The target is a DUF2384 domain-containing protein from Burkholderia, or possibly one domain of it. Its site is a largely helical surface bordered by loops, with residues from both ends of the chain.

Target sequence: MIRLEQYYAGDDVWKNFSDLFAKFKDFPEVRDLAKALNGHLDLAYTIYWVAGPTSAQKWISSNVPALDNISPIDCTDDPELIKRLRECLMRMPS

Starting binder, a 94-residue minibinder: QVKFEDFDLNEFFNIQYEIDEEFEEEAEPVIEEAEENGASEEEIEDALEAVIDRLVEKFVERLIERVGADEEEAQKRAKNERHFLRRIFVFLLQ

Here is the predicted structure of the unmutated complex.
């Protein structure tokens, strides 16, 4: 069983990646995503770009196979699951 | 540029997960046999790279067949997958 958090590239790599999308931080849709994601703004603006503006809200509530069939929202309560979600996002096409 | 509209995002994740798991399963006996035979670290790395080569080919085939990726897109994603499999491989050799 693959657990993406075991292979997490590190906080510096995540910061460099997510900073590409920080320009969306003040969008109302991103602020709504951040609320749903327990205040994790960097996840919110990254997911906004990766999943797209119209699909992001649905995706964060959906069970995702790469996350071991839990949702992005479910990941936000556990520091190790946050690493899983970050790594999942970093593997996405850009 | 919305990824979900061009790609089945969850099917893409499913293929990544399958390939990653197959690598873990195939790599373990390669490492065990090499250690039993006194193989050098370089010999082990070469054997694991051959496994990666084979699985990256399967990754491309599955993207084309199941996601409908064209060859150029599949090869672009294959580079990312190869990089990730090498991360697993470094972890397995610790």
């Amino acid at each position: 069983m693959i657990r993406l958090e075991q292979y997490y590239a590190g906080d510096d790599v995540w910061k460099n990646f997510s900073d590409l999308f920080a320009k969306f931080k003040d969008f109302p849709e991103v602020r709504d995503l951040a609320k749903a994601l327990n205040g994790h703004l960097d996840l919110a603006y990254t997911i906004y770009w990766v999943a797209g503006p119209t699909s992001a809200q649905k995706w964060i509530s959906s069970n995702v196979p790469a996350l071991d069939n839990i949702s992005p929202i479910d990941c936000t309560d556990d520091p190790e699951l946050i690493k899983r979600l970050r790594e999942c996002l970093m593997r996405m096409p850009s | 540029q919305v990824k979900f509209e061009d790609f089945d995002l969850n099917e893409f994740f499913n293929i990544q997960y399958e390939i990653d798991e197959e690598f873990e399963e195939e790599a373990e006996p390669v490492i065990e046999e090499a250690e039993e035979n006194g193989a050098s670290e370089e010999e082990i790395e070469d054997a694991l790279e051959a496994v990666i080569d084979r699985l990256v080919e399967k990754f491309v085939e599955r993207l084309i067949e199941r996601v409908g990726a064209d060859e150029e897109e599949a090869q672009k994603r294959a580079k990312n997958e190869r990089h990730f499999l090498r991360r697993i491989f470094v972890f397995l050799l610790q």

At the start, binder helix 1 lies across target Trp59, Cys88 and Met92 and reaches Ile2, while helix 3 covers target Tyr7 and Glu87. Both helices meet target Arg91. All structures and outcomes here are computed, so experiments might show otherwise. Each mutant is built on the best design so far, called the baseline, and all mutations are in the binder.

## Mutant 1

Carrying Glu21→Lys + Phe84→Ile + Val90→Leu + Phe91→Val, the binder is predicted to attach less firmly than the baseline. Beforehand, Glu21 meets target Met1 and Ile2, both phenylalanines rest against target Tyr7, and Val90 has no lasting contact. Smaller side chains may cover Tyr7 less well, but the mutant cannot be placed reliably, and no single mutation can be blamed.

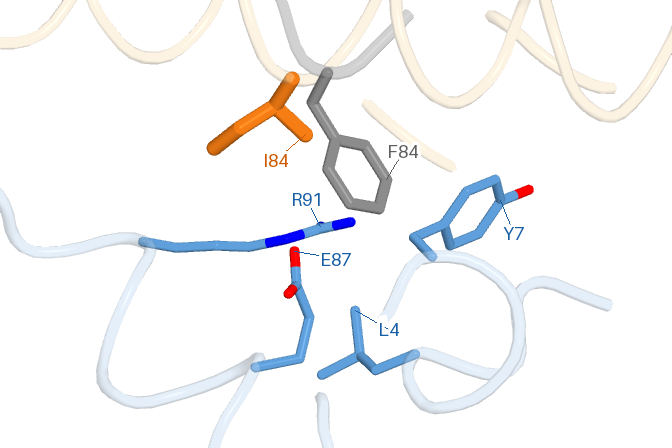
Phe84→Ile near target Leu4, Tyr7, Glu87 and Arg91, with the old side chain gray, the new one orange and target residues blue. Each close-up shows one of several predicted models, with close polar atoms joined by dashes; the discussion ignores those that don't recur across predictions.

## Mutant 2

Modelling places Gln16→Trp below the baseline. Binder Gln16 lies against target Arg91, whereas the tryptophan mutant has no dependable bound position. The bulky indole may fit poorly where a slender polar side chain sits.

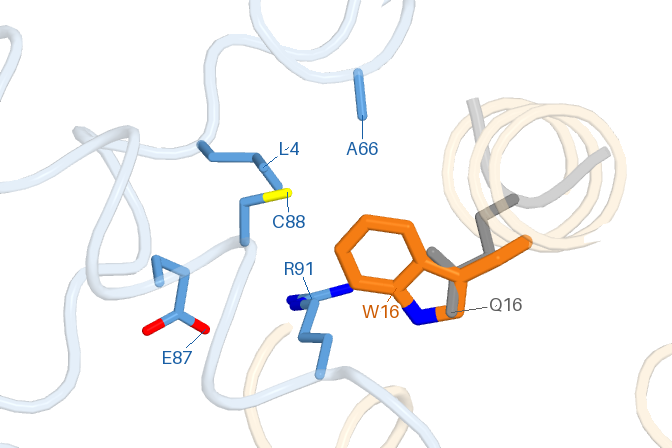
Gln16→Trp with target Leu4, Ala66, Glu87, Cys88 and Arg91.

## Mutant 3

With Glu5→Arg + Phe13→Tyr, the binder outperforms the baseline in prediction, and both mutations are carried forward. In helix 1, Tyr13 keeps the ring contacts with target Trp59 and Cys88 and adds a hydrogen bond to the Cys88 backbone. Loop residue Arg5 only grazes target Trp49, Val50 and Ala51, while binder Phe4 gains packing against target Phe24, Tyr48 and Trp49. The new hydroxyl plausibly helps, though the pair is not separated here.

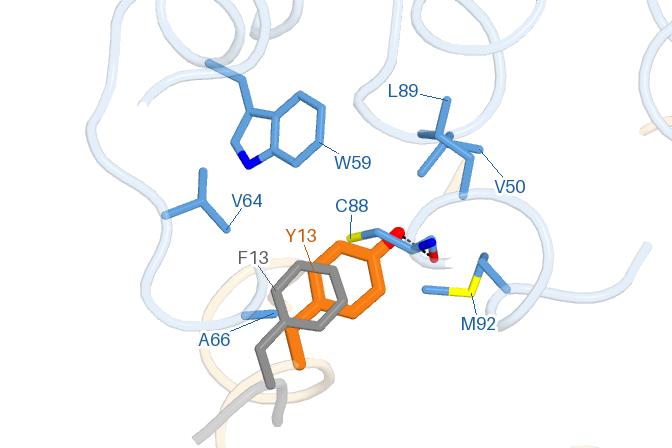
Phe13→Tyr among target Val50, Trp59, Cys88 and Met92.

## Mutant 4

Lys3→Leu + Arg87→Val makes the modelled hold on the target far looser. Binder Arg87 forms a salt bridge with target Glu87 and a hydrogen bond to the Tyr7 backbone; valine can only lean against Tyr7. The backbone hydrogen bond from binder position 3 to target Trp49 also disappears. Either loss of polar contact could contribute.

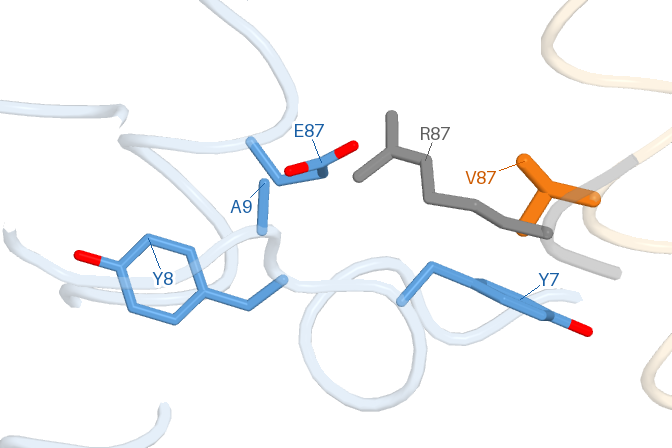
Arg87→Val beside target Tyr7, Tyr8, Ala9 and Glu87.

## Mutant 5

The predicted affinity of Glu24→Leu + Phe84→Met comes out behind the baseline. Leu24 touches target Ile2 as the glutamate does. In helix 3, Phe84 spans target Leu4, Tyr7, Glu87 and Arg91, but methionine retains only Arg91. The cost could lie in that reduced coverage or in removing the acid at position 24.

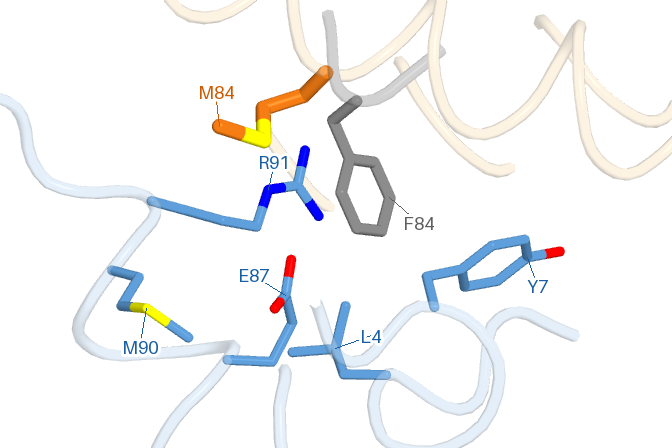
Phe84→Met with target Leu4, Tyr7, Glu87 and Arg91.

## Mutant 6

Carrying Arg5→Gln + Arg77→Phe + Phe84→Tyr + Ile88→Ala, the binder is expected to attach less firmly. Phe77 trades a hydrogen bond to the target Pro93 backbone for packing against Met92 and Pro93. Tyr84 keeps only target Arg91, Ala88 still meets target Tyr7, and Gln5 has no stable contact. Target Arg91 also loses its salt bridge with binder Glu81 and now has binder Arg87 nearby, so repulsion may play a part.

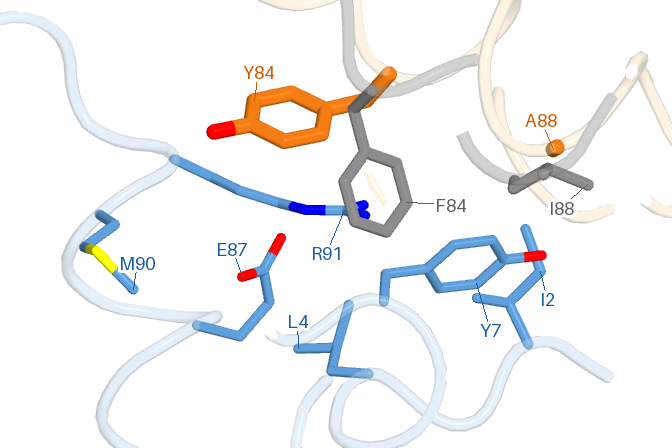
Phe84→Tyr + Ile88→Ala near target Ile2, Leu4, Tyr7 and Arg91.

## Mutant 7

Modelling places Leu9→Phe above the baseline, and the mutation is kept. This helix 1 position retains target Val50, Ala51 and Trp59 and now reaches Ser55. The larger ring probably fills this mostly nonpolar patch more completely. Nearby, binder Phe12 gains contact with target Pro93, although binder Asp20 and Glu21 lose packing against target Ile2.

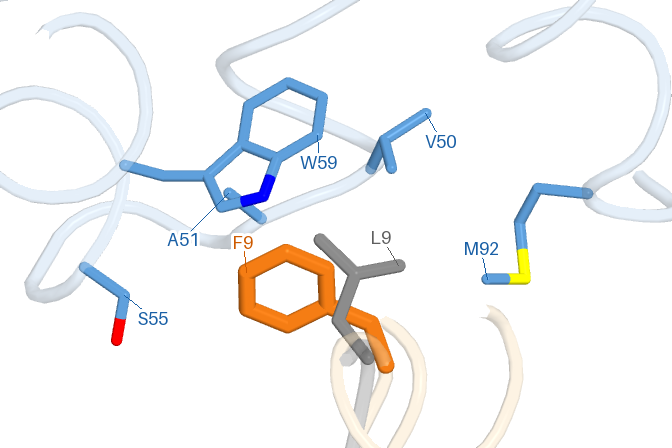
Leu9→Phe among target Val50, Ala51, Ser55 and Trp59.

## Mutant 8

With Asn80→Phe + Glu81→Tyr + Phe84→Ile + Ile88→Met, the binder is predicted to outperform the baseline and replaces it. Where Asn80 only brushes target Pro93, Phe80 lies against both Arg91 and Pro93. Tyr81 gives up the salt bridge to target Arg91, Ile84 touches only that arginine, and Met88 stays on target Tyr7. The new ring may offset these losses, but its effect is not isolated. In this setting, neither Glu81 nor Phe84 is indispensable.

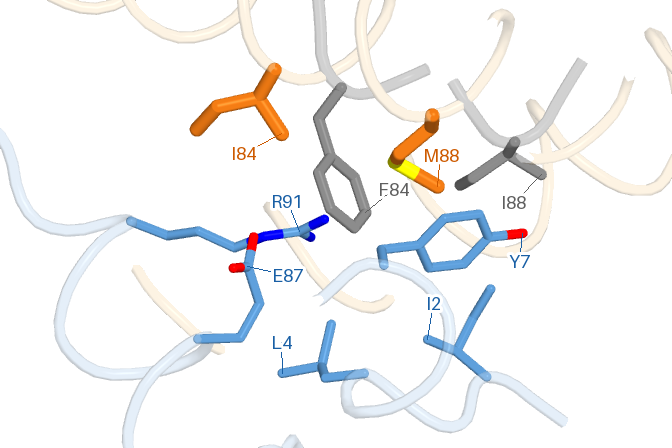
Phe84→Ile + Ile88→Met with target Ile2, Leu4, Tyr7 and Arg91.

## Mutant 9

Gln16→Arg leaves the computed hold on the target much looser. In the baseline, binder Gln16 hydrogen-bonds to the backbone of target Arg91; the mutant yields no trustworthy complex. Placing one arginine beside another may cause repulsion. Since tryptophan also loses here, a shared explanation is that larger side chains disturb the fit of glutamine.

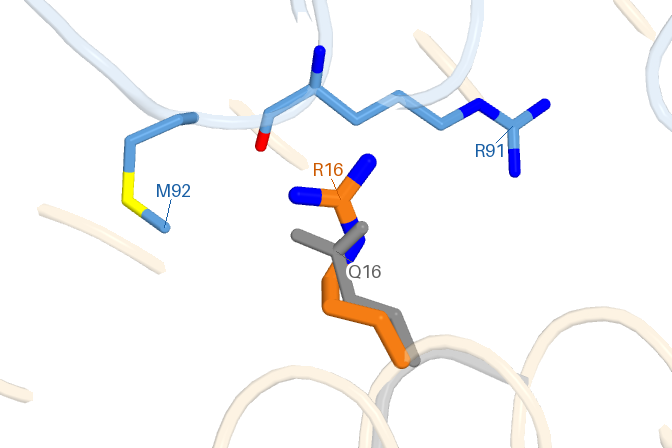
Gln16→Arg, laid onto the earlier design's pose, beside target Arg91 and Met92.

## Mutant 10

The predicted affinity of Gln1→Leu + Phe9→Asp + Asn10→Lys + Glu24→Ala falls far behind the baseline, and the bound arrangement is uncertain. Gln1 has only a glancing contact, but Phe9 rests on target Ala51 and Trp59, Asn10 hydrogen-bonds to that tryptophan, and Glu24 hydrogen-bonds to target Gln6 and Tyr7. Burying an aspartate in the nonpolar patch is one of several likely costs.

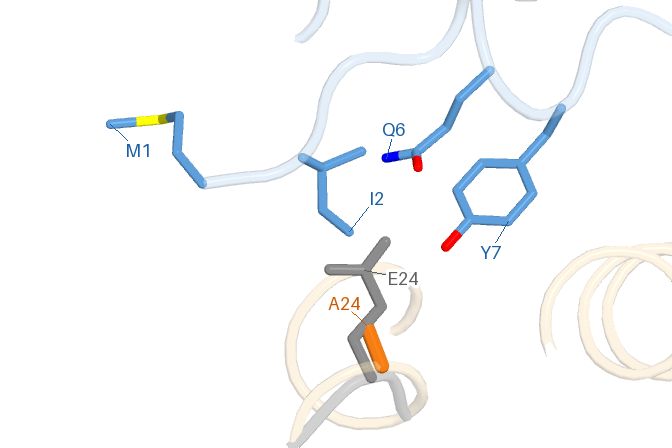
Glu24→Ala, laid onto the earlier design's pose, near target Met1, Ile2, Gln6 and Tyr7.

## Mutant 11

Carrying Phe9→Leu + Tyr13→Leu + Phe80→Asn + Phe91→Tyr, the binder is predicted to attach far less firmly. Both leucines keep nonpolar contacts, but position 13 loses its hydrogen bond to target Cys88, and Asn80 merely skims target Arg91, Met92 and Pro93. Binder Tyr91 adds a hydrogen bond to the target Tyr8 backbone, apparently too little to make up for removing three aromatic rings.

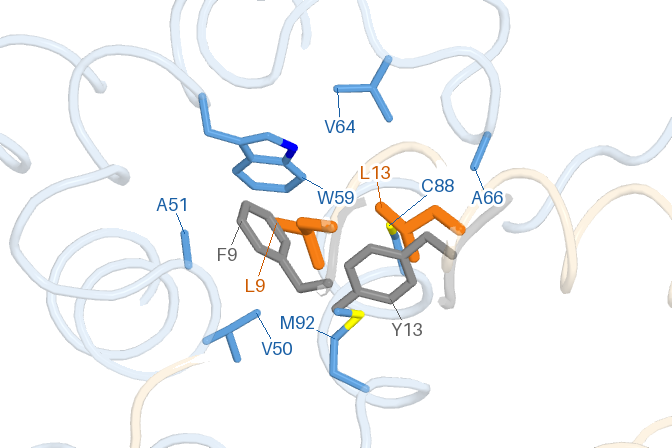
Tyr13→Leu + Phe9→Leu among target Ala51, Trp59, Cys88 and Met92.

## Mutant 12

Modelling places Lys3→Phe about level with the baseline, so lysine stays. The ring settles against target Tyr48, Trp49 and Pro53, but the backbone hydrogen bond to Trp49 goes, and binder Val2 and Phe4 lose some packing. This loop seems to exchange one set of contacts for another of similar value.

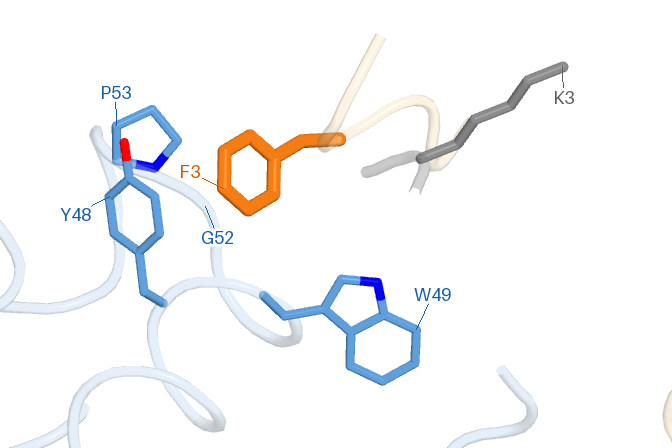
Lys3→Phe near target Tyr48, Trp49 and Pro53, with the old binder laid onto the new pose.

## Mutant 13

With Phe4→Gln + Arg77→Lys + Phe80→Ile + Arg87→Phe, the binder underperforms the baseline in prediction. Gln4 replaces aromatic packing against target Phe24, Tyr48 and Trp49 with hydrogen bonds to Ala51, Thr54 and Ser55. Binder Ile80 keeps target Pro93 but loses Arg91, while positions 77 and 87 keep their partners. The new hydrogen bonds, which must compete with water, may not repay the lost packing.

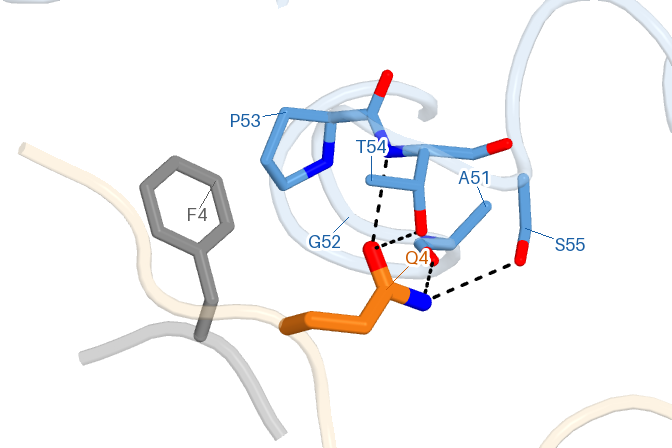
Phe4→Gln near target Ala51, Pro53, Thr54 and Ser55, with the old binder laid onto the new pose.

## Mutant 14

Glu21→Lys tightens the modelled hold on the target and joins the baseline. Both side chains lie against target Ile2, so the local contacts do not explain the gain. Elsewhere on helix 1, Phe9 picks up target Ser55 and Tyr13 picks up target Trp59. The same mutation appears in mutant 1, showing that a losing combination can contain a change that helps in another setting.

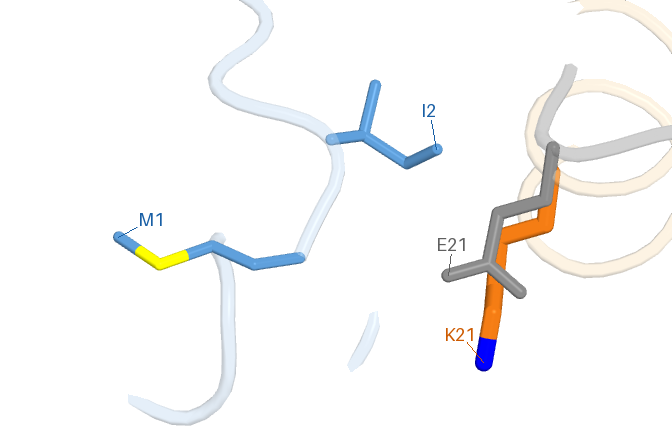
Glu21→Lys beside target Met1 and Ile2.

## Mutant 15

The computed affinity of Tyr13→Leu comes out far behind the baseline. Leucine still meets target Trp59 and Met92, but loses Val50 and Cys88, including the hydrogen bond to the Cys88 backbone. This single mutation isolates position 13 and, in agreement with mutants 3 and 11, suggests that the site rewards a ring tipped with a hydroxyl.

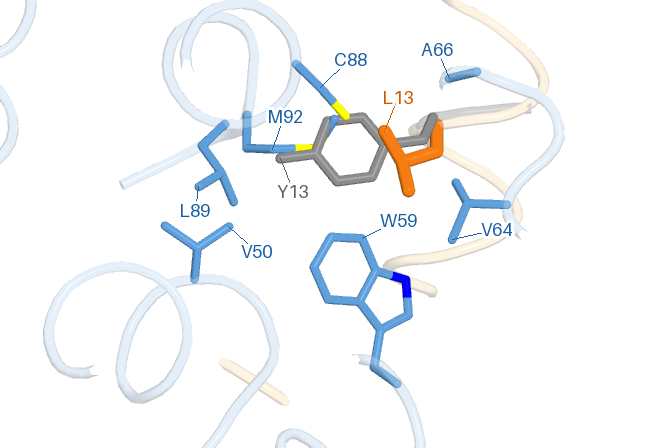
Tyr13→Leu among target Val50, Trp59, Cys88 and Met92.

## Mutant 16

Carrying Glu65→Asp, the binder is expected to attach about as firmly as the baseline, which stands. Neither acid at this helix 2 position makes lasting contact with the target, and the charge is preserved.

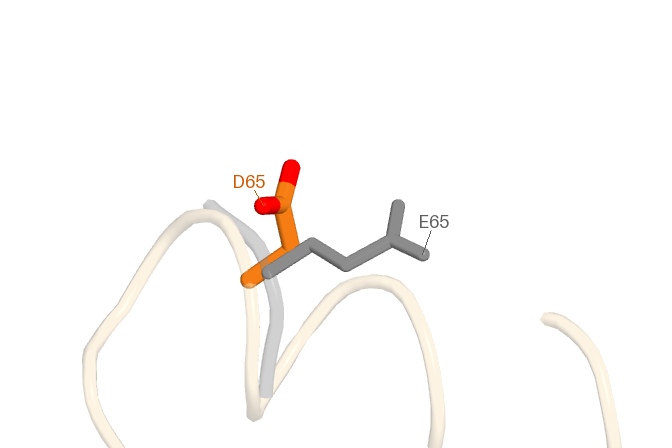
Glu65→Asp, with no target residue close enough to draw.

## Mutant 17

Modelling puts Val30→Ile roughly level with the baseline, and it is not kept. This part of helix 1 does not steadily engage the target, so the extra carbon presumably adds nothing to the interface.

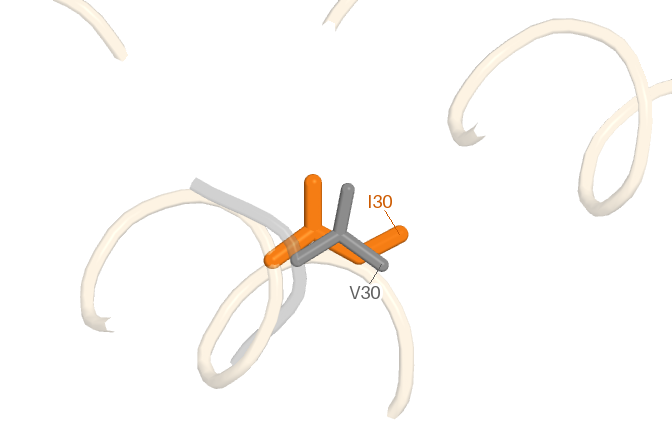
Val30→Ile, with no target residue within drawing range.

## Mutant 18

With Phe9→Tyr, the binder is predicted to underperform the baseline by a wide margin. Both rings touch target Ala51, Ser55 and Trp59, so the contacts alone do not explain the drop. The hydroxyl may be buried without a partner, unlike that of binder Tyr13, which finds the target backbone.

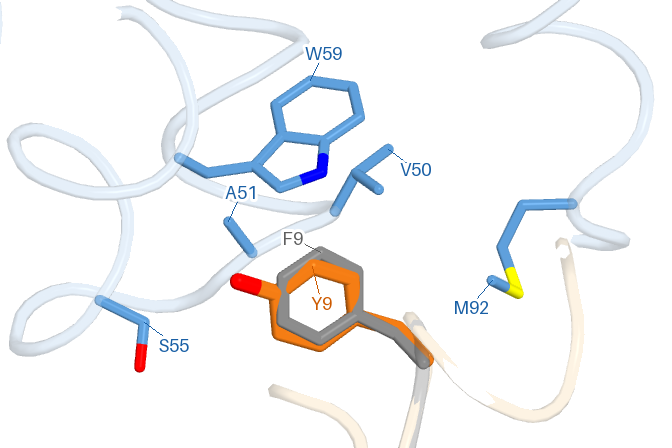
Phe9→Tyr among target Val50, Ala51, Ser55 and Trp59.

## Mutant 19

Arg86→Lys leaves the predicted hold essentially neither tighter nor looser, and arginine stays. This helix 3 position keeps its positive charge and has no consistent target contact in either form.

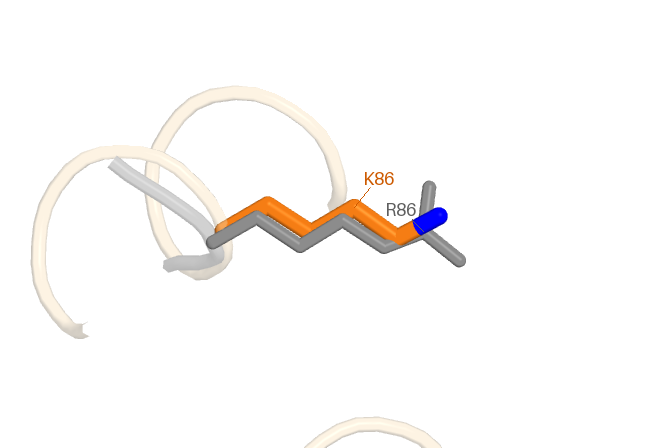
Arg86→Lys, with no target residue near enough to show.

## Final design and target preferences

The best design is mutant 14, predicted to bind far better than the start. It carries Glu5→Arg + Leu9→Phe + Phe13→Tyr + Glu21→Lys + Asn80→Phe + Glu81→Tyr + Phe84→Ile + Ile88→Met.

Final sequence: QVKFRDFDFNEFYNIQYEIDKEFEEEAEPVIEEAEENGASEEEIEDALEAVIDRLVEKFVERLIERVGADEEEAQKRAKFYRHILRRMFVFLLQ

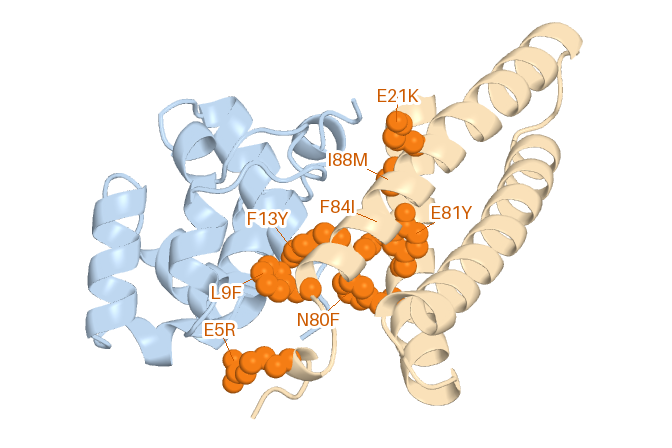
The final complex, with the target pale blue, the binder pale orange and side chains that differ from the start as orange spheres.

The clearest preferences lie on binder helix 1. The predictions favor phenylalanine at position 9, against target Ala51, Ser55 and Trp59, and tyrosine at 13, hydrogen-bonded to the target Cys88 backbone. They also favor glutamine at 16 beside target Arg91, and lysine over glutamate at 21. Binder Asp20 pairs with target Arg91, and binder Asn10 and Glu24 supply hydrogen bonds, though none of these is tested alone.

On helix 3, where the interface evidence comes from combined mutations, the favored design has Phe80 and Ile84 against target Arg91, Met88 and Phe91 against target Tyr7, and Arg87 paired with target Glu87. The predictions argue against a hydroxyl, and probably a charge, at binder position 9, leucine at 13, and bulky or positive side chains at 16. More tentatively, they disfavor a nonpolar residue at 87 and removal of the rings at 4 and 80.